Designing a nanobody against a HAD family hydrolase

The surface this nanobody covers is mostly helical, with adjoining loops, and mixes hydrophobic side chains with charged ones. It belongs to a HAD family hydrolase from Bacteroidota. Every structure and every change in binding here comes from computer prediction, with nothing measured at the bench.

Target sequence: MPKKAIIYDLDNTIYPVSSIGDKLFGPLFDLILQSGKHSDSIEDIKKAIMRTPFRLVAERHNFSDELTAKAIELQEAMDYKYVIHPFEDYPEIKNIPGERFLVTTGFKTMQMSKIKQMGIENDFKEVHVVNPAVSSKKEVFADILQRNNYKPEEVLVVGDDPESEIQAAKALGIPTVLYDKHEEQDTGLATYKISHFAALKDIYLNS

Starting nanobody: DVQLVESGGGLVQPGGSLRLSCAASESIDNINIMAWYRQGPGEQRELVAVIISNGRTIYADSVKGRFTISRDNAKNMVYLLMSNLRPEDTAVYYCNRNGDDPWGQGTQVTVSS

Backbone model:
Amino acid sequence: MPKKAIIYDLDNTIYPVSSIGDKLFGPLFDLILQSGKHSDSIEDIKKAIMRTPFRLVAERHNFSDELTAKAIELQEAMDYKYVIHPFEDYPEIKNIPGERFLVTTGFKTMQMSKIKQMGIENDFKEVHVVNPAVSSKKEVFADILQRNNYKPEEVLVVGDDPESEIQAAKALGIPTVLYDKHEEQDTGLATYKISHFAALKDIYLNS
Amino acid sequence: DVQLVESGGGLVQPGGSLRLSCAASESIDNINIMAWYRQGPGEQRELVAVIISNGRTIYADSVKGRFTISRDNAKNMVYLLMSNLRPEDTAVYYCNRNGDDPWGQGTQVTVSS
Repeated sequence: MPKKAIIYDLDNTIYPVSSIGDKLFGPLFDLILQSGKHSDSIEDIKKAIMRTPFRLVAERHNFSDELTAKAIELQEAMDYKYVIHPFEDYPEIKNIPGERFLVTTGFKTMQMSKIKQMGIENDFKEVHVVNPAVSSKKEVFADILQRNNYKPEEVLVVGDDPESEIQAAKALGIPTVLYDKHEEQDTGLATYKISHFAALKDIYLNS
Repeated sequence: DVQLVESGGGLVQPGGSLRLSCAASESIDNINIMAWYRQGPGEQRELVAVIISNGRTIYADSVKGRFTISRDNAKNMVYLLMSNLRPEDTAVYYCNRNGDDPWGQGTQVTVSS
């Protein structure tokens, strides 16, 4: 089936989240640490915030409702002000014909500022920032298919997280590519696995 | 690239009040978050209060009900009104955006015991 589009995740798919470090979340970490209304070490919480939607972090680490509400309010205003470098193989995706979509979960101001700091905002037909309180990646993927009259098999979803975009795409019958740069994961539920975007074009053209 | 200069510190008796000022070198209209931090002797810097561009405020539990953060965009100023001061409020107070470098010299607040 000829492919027409690829949907990409942002964090740890286009750039390494580790590159933005603690600078991104200074006031948030300070608020959490100073509250004492959490059950785990600040270092574990910092790591979780870097990789996991905040509401899930708050639930898993037993934040009080008051702390959670304050942290969400703060995060909605936070932006990233330093340059972010995409992975070195990111430019390879621009050699693939068809449409590119970006779908990421997070706070809109923060995710849009990351995209600006990478200089990639014009590389995609659409950019979607999913608020998990009111929507999901699955709903956004389904909306993209419907609005563009794509069949699921005409699209690929590319991401690094088996439990997020990969699972959401599988539920819609969309073939998936697990981006595993360091070769640390099994293919699992994904249709394909790559460690470098140079491999994506062959999958796109021959699947 | 925005310089922030703190002032208004001083020596005050317990129960007293003090207003700190933070002067910005440029317009603060486009700065989403402005914050006050403090650092006591031998302690790590801690968040005191945050003001967001929409006017909402967030306070550390240790100062809630005693301190008020405000901003005056027309004057490019951020303020911290401190009331009912306690010896444990003794610290160098810093104004900052995003809790990140660069930091100013701060303004010393000393609450006499």

Numbering is sequential along each chain, without an antibody scheme. Each trial edits the template, the best binder so far, and is compared with it. The CDRs are the nanobody's three binding loops.

1. Problem: What comes of changing tyrosine 59 to glutamate and aspartate 100 to threonine? Solution: The pair is predicted to impair binding, and no reliable pose emerges. In the template, the backbone of Tyr59 (CDR2) hydrogen-bonds to target Lys70, and Asp100 (CDR3) bonds to target Tyr82. Either edit could be responsible.

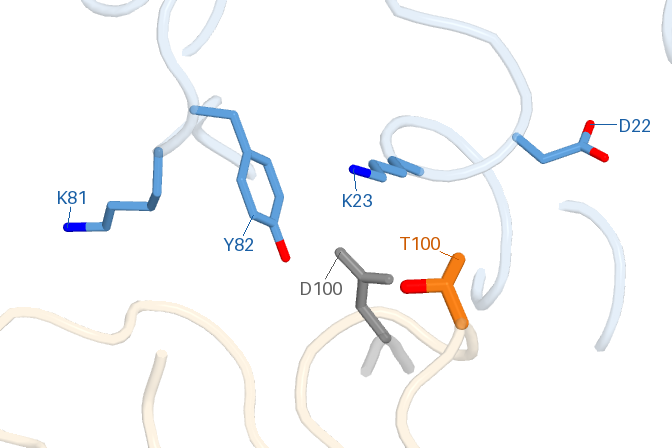
Aspartate 100 to threonine near target Lys81 and Tyr82, with the old side chain gray, the new one orange and target residues blue. Dashes in these pictures mark polar contacts in a single prediction; only those that persist from model to model count as bonds in the text.

2. Problem: How does isoleucine 33 to valine fare in CDR1? Solution: It is predicted to improve binding and becomes the template. Valine keeps isoleucine's contacts with target Leu74, Ala77 and Met78, while binder Arg97 gains a salt bridge to target Asp79. The smaller side chain may let the binder settle more comfortably against this hydrophobic patch.

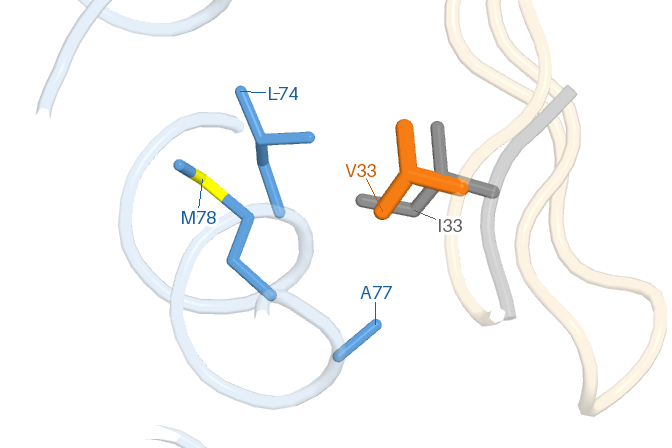
Isoleucine 33 to valine beside target Leu74, Ala77 and Met78.

3. Problem: What about asparagine 30 to serine with glycine 99 to serine? Solution: The variant is far inferior by the score and has no dependable pose. Asn30 (CDR1) has no stable target contact, and Gly99 (CDR3) only grazes target Pro27, so the contacts offer little explanation.

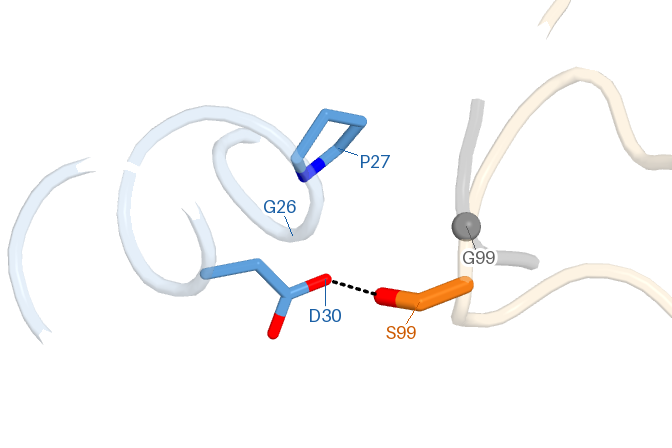
Glycine 99 to serine near target Gly26, Pro27 and Asp30.

4. Problem: What does glycine 99 to serine do alone? Solution: It is predicted to be severely damaging, again leaving the pose uncertain. This edit is therefore enough for a large loss. Serine may restrict the loop near target Pro27 without offering a useful interaction in return.

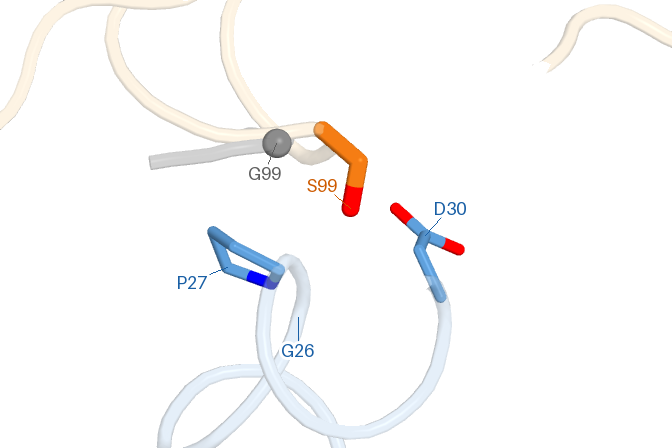
Glycine 99 to serine beside target Gly26, Pro27 and Asp30.

5. Problem: How do valine 50 to glycine, asparagine 98 to arginine and aspartate 101 to leucine combine? Solution: They are predicted to destabilize the complex greatly, and the model cannot place the binder with confidence. In the template, Asn98 (CDR3) hydrogen-bonds to target Asp79, Val50 (CDR2) brushes target Leu74, and Asp101 (CDR3) skims target Lys81 and Tyr82. The three effects cannot be separated.

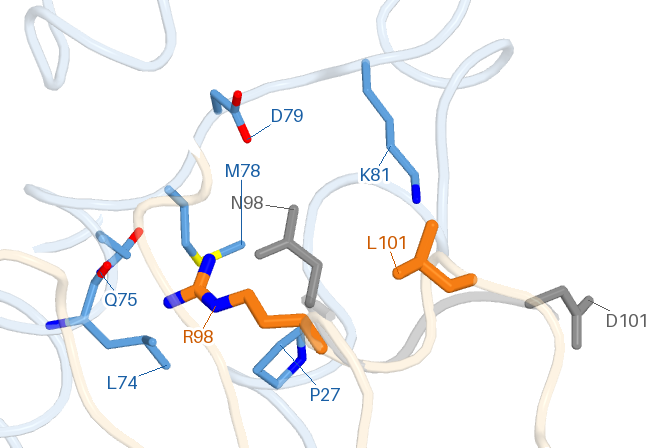
Asparagine 98 to arginine and aspartate 101 to leucine, overlaid on the earlier pose near target Asp79 and Lys81.

6. Problem: What follows from isoleucine 52 to leucine and arginine 56 to lysine in CDR2? Solution: The pair is superior by the score and carries forward. Leucine retains contact with target Glu73 and Ala77 and adds Leu74, while lysine preserves the salt bridge to Glu73. Broader hydrophobic packing may outweigh the loss of binder Arg97's bridge to target Asp79.

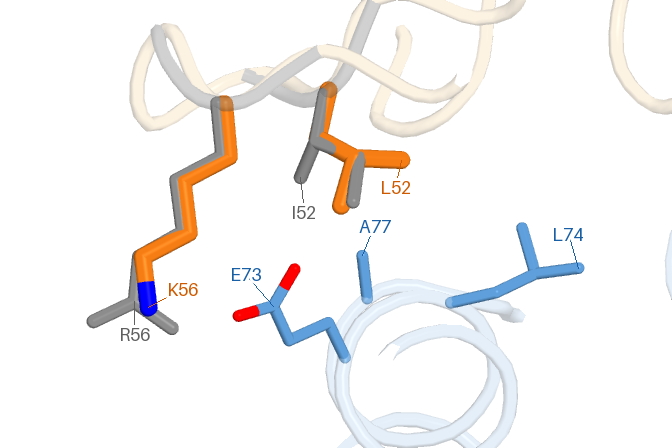
Isoleucine 52 to leucine and arginine 56 to lysine beside target Glu73, Leu74 and Ala77.

7. Problem: How does this template take asparagine 30 to serine and glycine 99 to serine? Solution: The edits are predicted to impair binding. Ser30 only brushes target Asp79, and Ser99, like glycine, lies lightly against target Gly26 and Pro27, now also grazing Asp30. Other contacts come and go, leaving no clear cause.

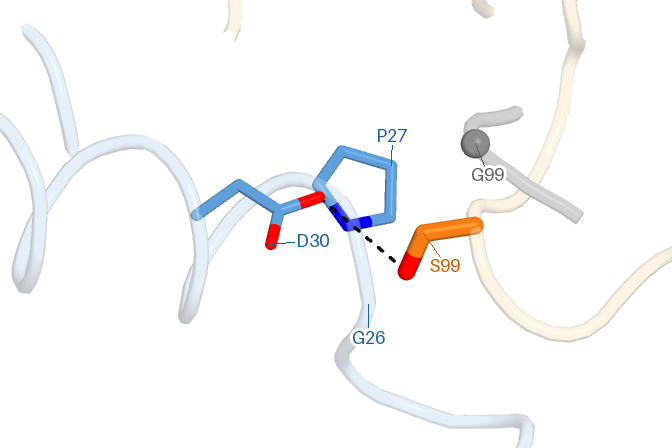
Glycine 99 to serine next to target Gly26, Pro27 and Asp30.

8. Problem: What is the effect of aspartate 100 to glutamine? Solution: The edit is predicted to be damaging. Aspartate's hydrogen bond to target Tyr82 gives way to one with the backbone of target Lys23, plus packing against Lys81 and Tyr82. The original bond may be worth more than these replacements.

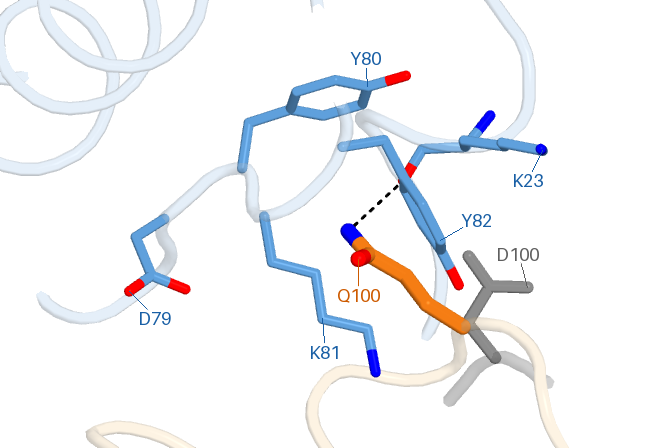
Aspartate 100 to glutamine among target Lys23, Lys81 and Tyr82.

9. Problem: What happens with leucine 52 to methionine, arginine 97 to aspartate and glycine 99 to arginine? Solution: Together they are predicted to stabilize the complex, giving a new template. Arg97 sat against the like-charged target Lys81, whereas aspartate forms a salt bridge and a backbone hydrogen bond with it. Arg99 reaches target Gly26 and forms a bridge to target Asp30. Met52 keeps target Leu74 and Ala77 but leaves Glu73, and binder Asn98 and Asp101 take over from Asp100 in bonding to target Tyr82. Better charge matching is a plausible cause, though no single edit can claim the gain.

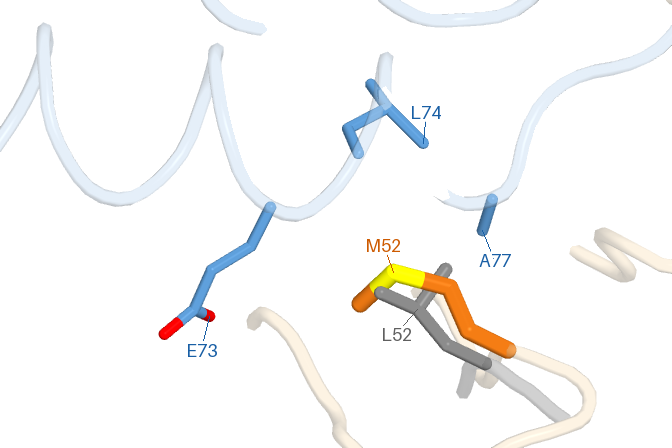
Leucine 52 to methionine near target Glu73, Leu74 and Ala77.

10. Problem: What of asparagine 32 to tryptophan, lysine 56 to arginine and asparagine 98 to isoleucine? Solution: The trio is predicted to impair binding severely, and no trustworthy pose results. Asn32 (CDR1) hydrogen-bonds to the backbone of target Ala77 in the template, and Asn98 to target Tyr82. Replacing both with hydrophobic residues seems a likelier cause than Arg56, which bridged to target Glu73 in earlier designs, as lysine does.

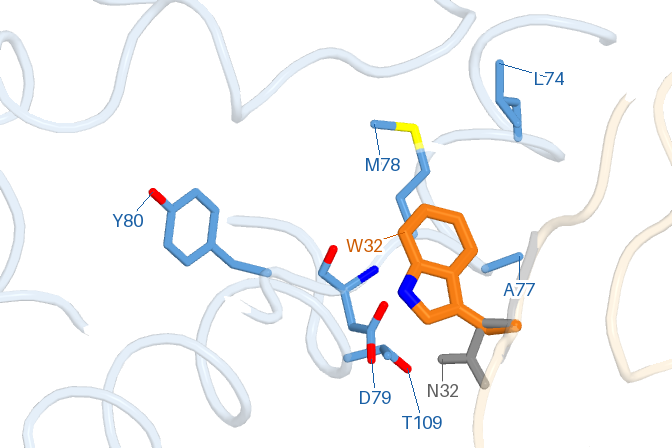
Asparagine 32 to tryptophan, overlaid on the earlier pose near target Ala77 and Met78.

11. Problem: How do aspartate 97 to arginine and aspartate 100 to glutamine fare together? Solution: They are predicted to be highly damaging, with the binder's placement unresolved. Asp100 now only skims target Asp22 and Lys23, so suspicion falls on losing Asp97's salt bridge to target Lys81.

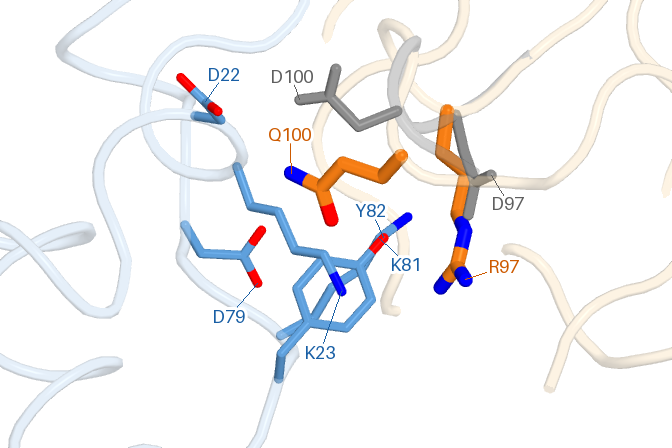
Aspartate 97 to arginine and aspartate 100 to glutamine, overlaid on the earlier pose near target Lys23 and Lys81.

12. Problem: What if methionine 34 to leucine accompanies aspartate 97 to arginine? Solution: The result is inferior by the score. Neither residue at CDR1 position 34 holds a contact with the target. Arg97 gives up both bonds to target Lys81, and binder Asn98 moves from target Tyr82 to the backbone of Lys23, suggesting a disturbed CDR3.

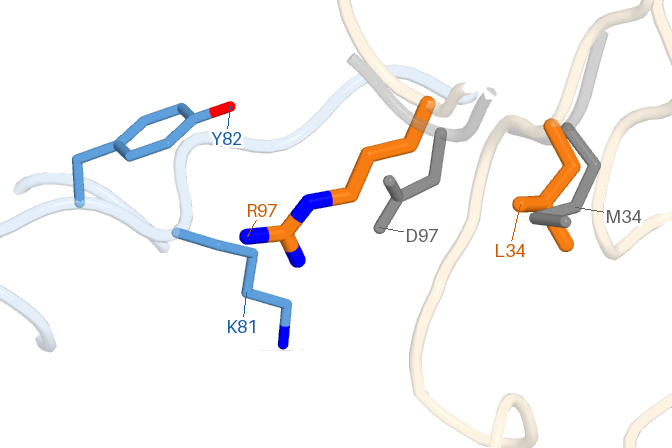
Aspartate 97 to arginine and methionine 34 to leucine, shown with target Lys81 and Tyr82.

13. Problem: What do asparagine 30 to serine and aspartate 100 to glutamine do? Solution: They are predicted to be tolerated, with essentially no change, and the template stays. Position 30 remains peripheral. Gln100 gains a hydrogen bond to target Tyr82 as binder Asn98 loses one, perhaps an even trade. Unlike in trial 8, Asp100 has no such bond to forfeit.

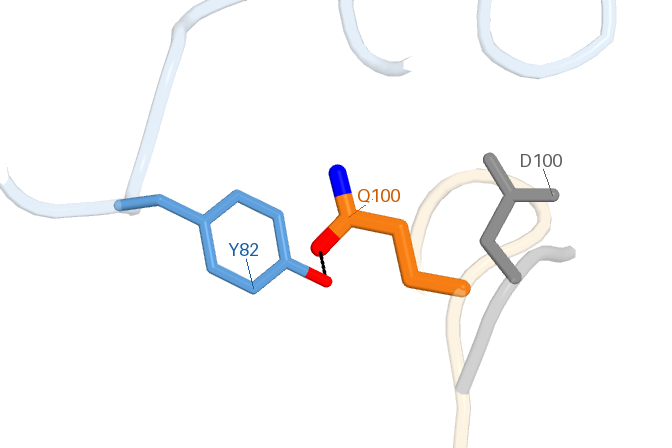
Aspartate 100 to glutamine beside target Tyr82, with the old binder overlaid on the new pose.

14. Problem: And asparagine 30 to serine with aspartate 97 to arginine? Solution: This pairing is predicted to destabilize the complex. Ser30 makes only glancing contacts. Arg97 rests against target Lys81 but cannot form a salt bridge with it, and binder Asn98 again lets go of target Tyr82.

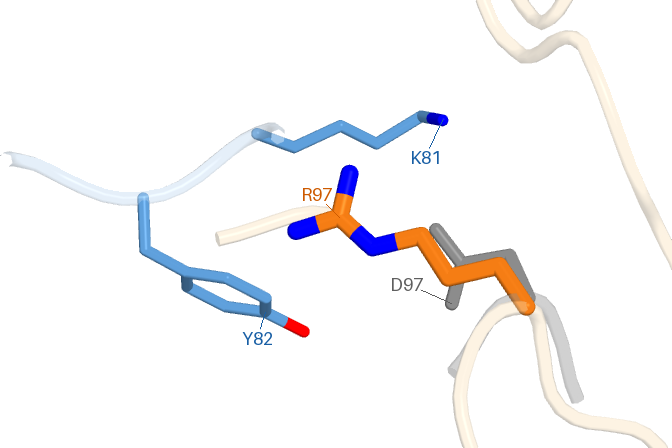
Aspartate 97 to arginine beside target Lys81 and Tyr82.

15. Problem: What does aspartate 97 to arginine do by itself? Solution: It is predicted to impair binding greatly. Both bonds to target Lys81 vanish, as does binder Asn98's bond to target Tyr82. This isolates position 97 and suggests that its negative charge helps anchor CDR3. The contacts do not explain the milder losses in trials 12 and 14.

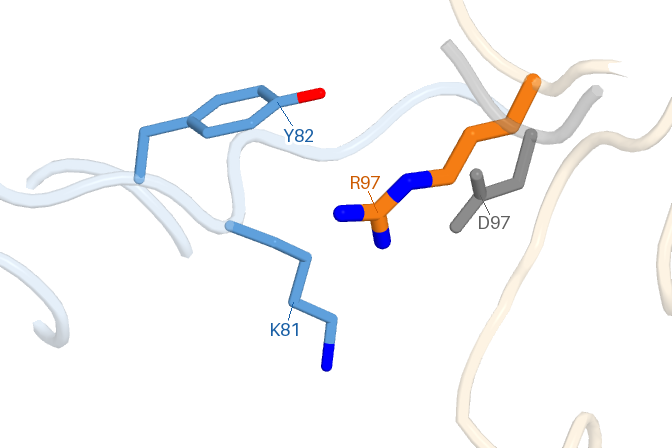
Aspartate 97 to arginine near target Lys81 and Tyr82.

16. Problem: What results from asparagine 30 to serine and arginine 99 to serine? Solution: The variant is far inferior by the score. Ser30 makes no lasting contact, and Ser99 loses arginine's salt bridge to target Asp30. The binder shifts, and its framework residues Tyr37 and Leu47 also leave Asp30. Arg99 may help hold that arrangement in place.

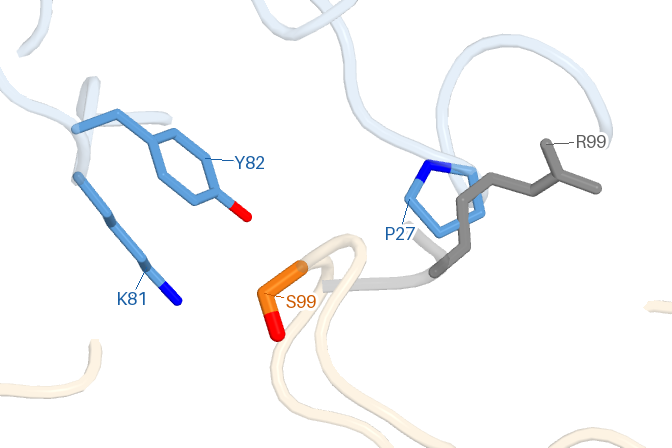
Arginine 99 to serine near target Pro27, Lys81 and Tyr82, with the old binder overlaid on the new pose.

17. Problem: How do asparagine 30 to serine, methionine 52 to leucine and arginine 99 to serine behave together? Solution: They are predicted to be damaging. Leucine covers target Leu74 and Ala77 as methionine does, and Ser30 stays clear of the target. The likelier cost is in CDR3, which loses its salt bridges to target Asp30 and Lys81.

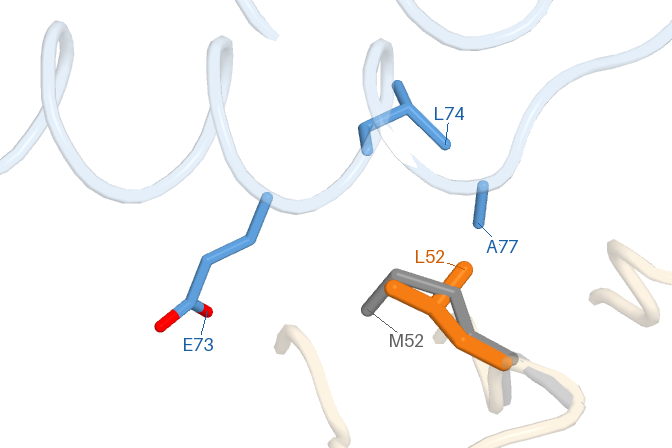
Methionine 52 to leucine beside target Glu73, Leu74 and Ala77.

18. Problem: What comes of aspartate 97 to arginine, arginine 99 to glycine and aspartate 101 to glutamate? Solution: The set is predicted to impair binding. Arg97 puts a positive charge beside target Lys81, Gly99 cannot bridge to target Asp30, and Glu101 lacks aspartate's hydrogen bond to target Tyr82. Each may contribute.

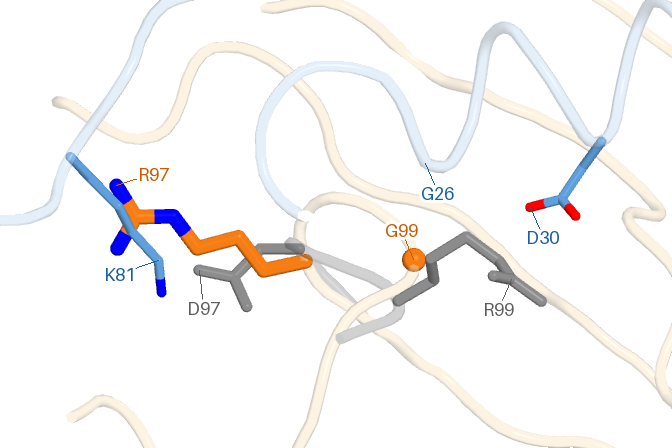
Aspartate 97 to arginine and arginine 99 to glycine near target Gly26, Asp30 and Lys81.

The best design is the template from trial 9, carrying Val33, Met52, Lys56, Asp97 and Arg99. It is far superior to the start by the score, although its predicted interface is only moderately confident.

Final nanobody: DVQLVESGGGLVQPGGSLRLSCAASESIDNINVMAWYRQGPGEQRELVAVIMSNGKTIYADSVKGRFTISRDNAKNMVYLLMSNLRPEDTAVYYCNDNRDDPWGQGTQVTVSS

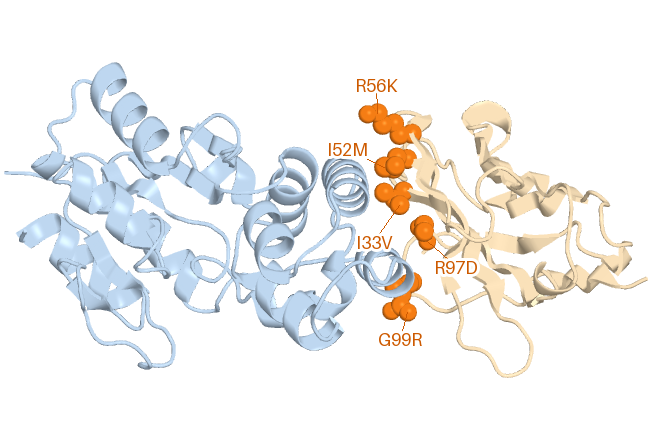
The whole final complex, with the target pale blue, the binder pale orange and side chains that differ from the start as orange spheres.

The predictions favor a binder that matches this target's charges: aspartate at 97 for target Lys81, which has the clearest support, arginine at 99 for target Asp30, and a positive residue at 56 for target Glu73. The hydrophobic patch around target Leu74 and Ala77 suits a compact valine at 33 and methionine or leucine at 52. Binder Asn32 supplies a hydrogen bond to target Ala77, and Asn98 and Asp101 do the same for target Tyr82. Framework Tyr37, Leu47 and Lys64, none of them varied, engage target Asp30, Leu31 and Glu66 respectively. The predictions argue against arginine at 97, serine at 99 and, less certainly, replacing the asparagines at 32 and 98 with larger side chains.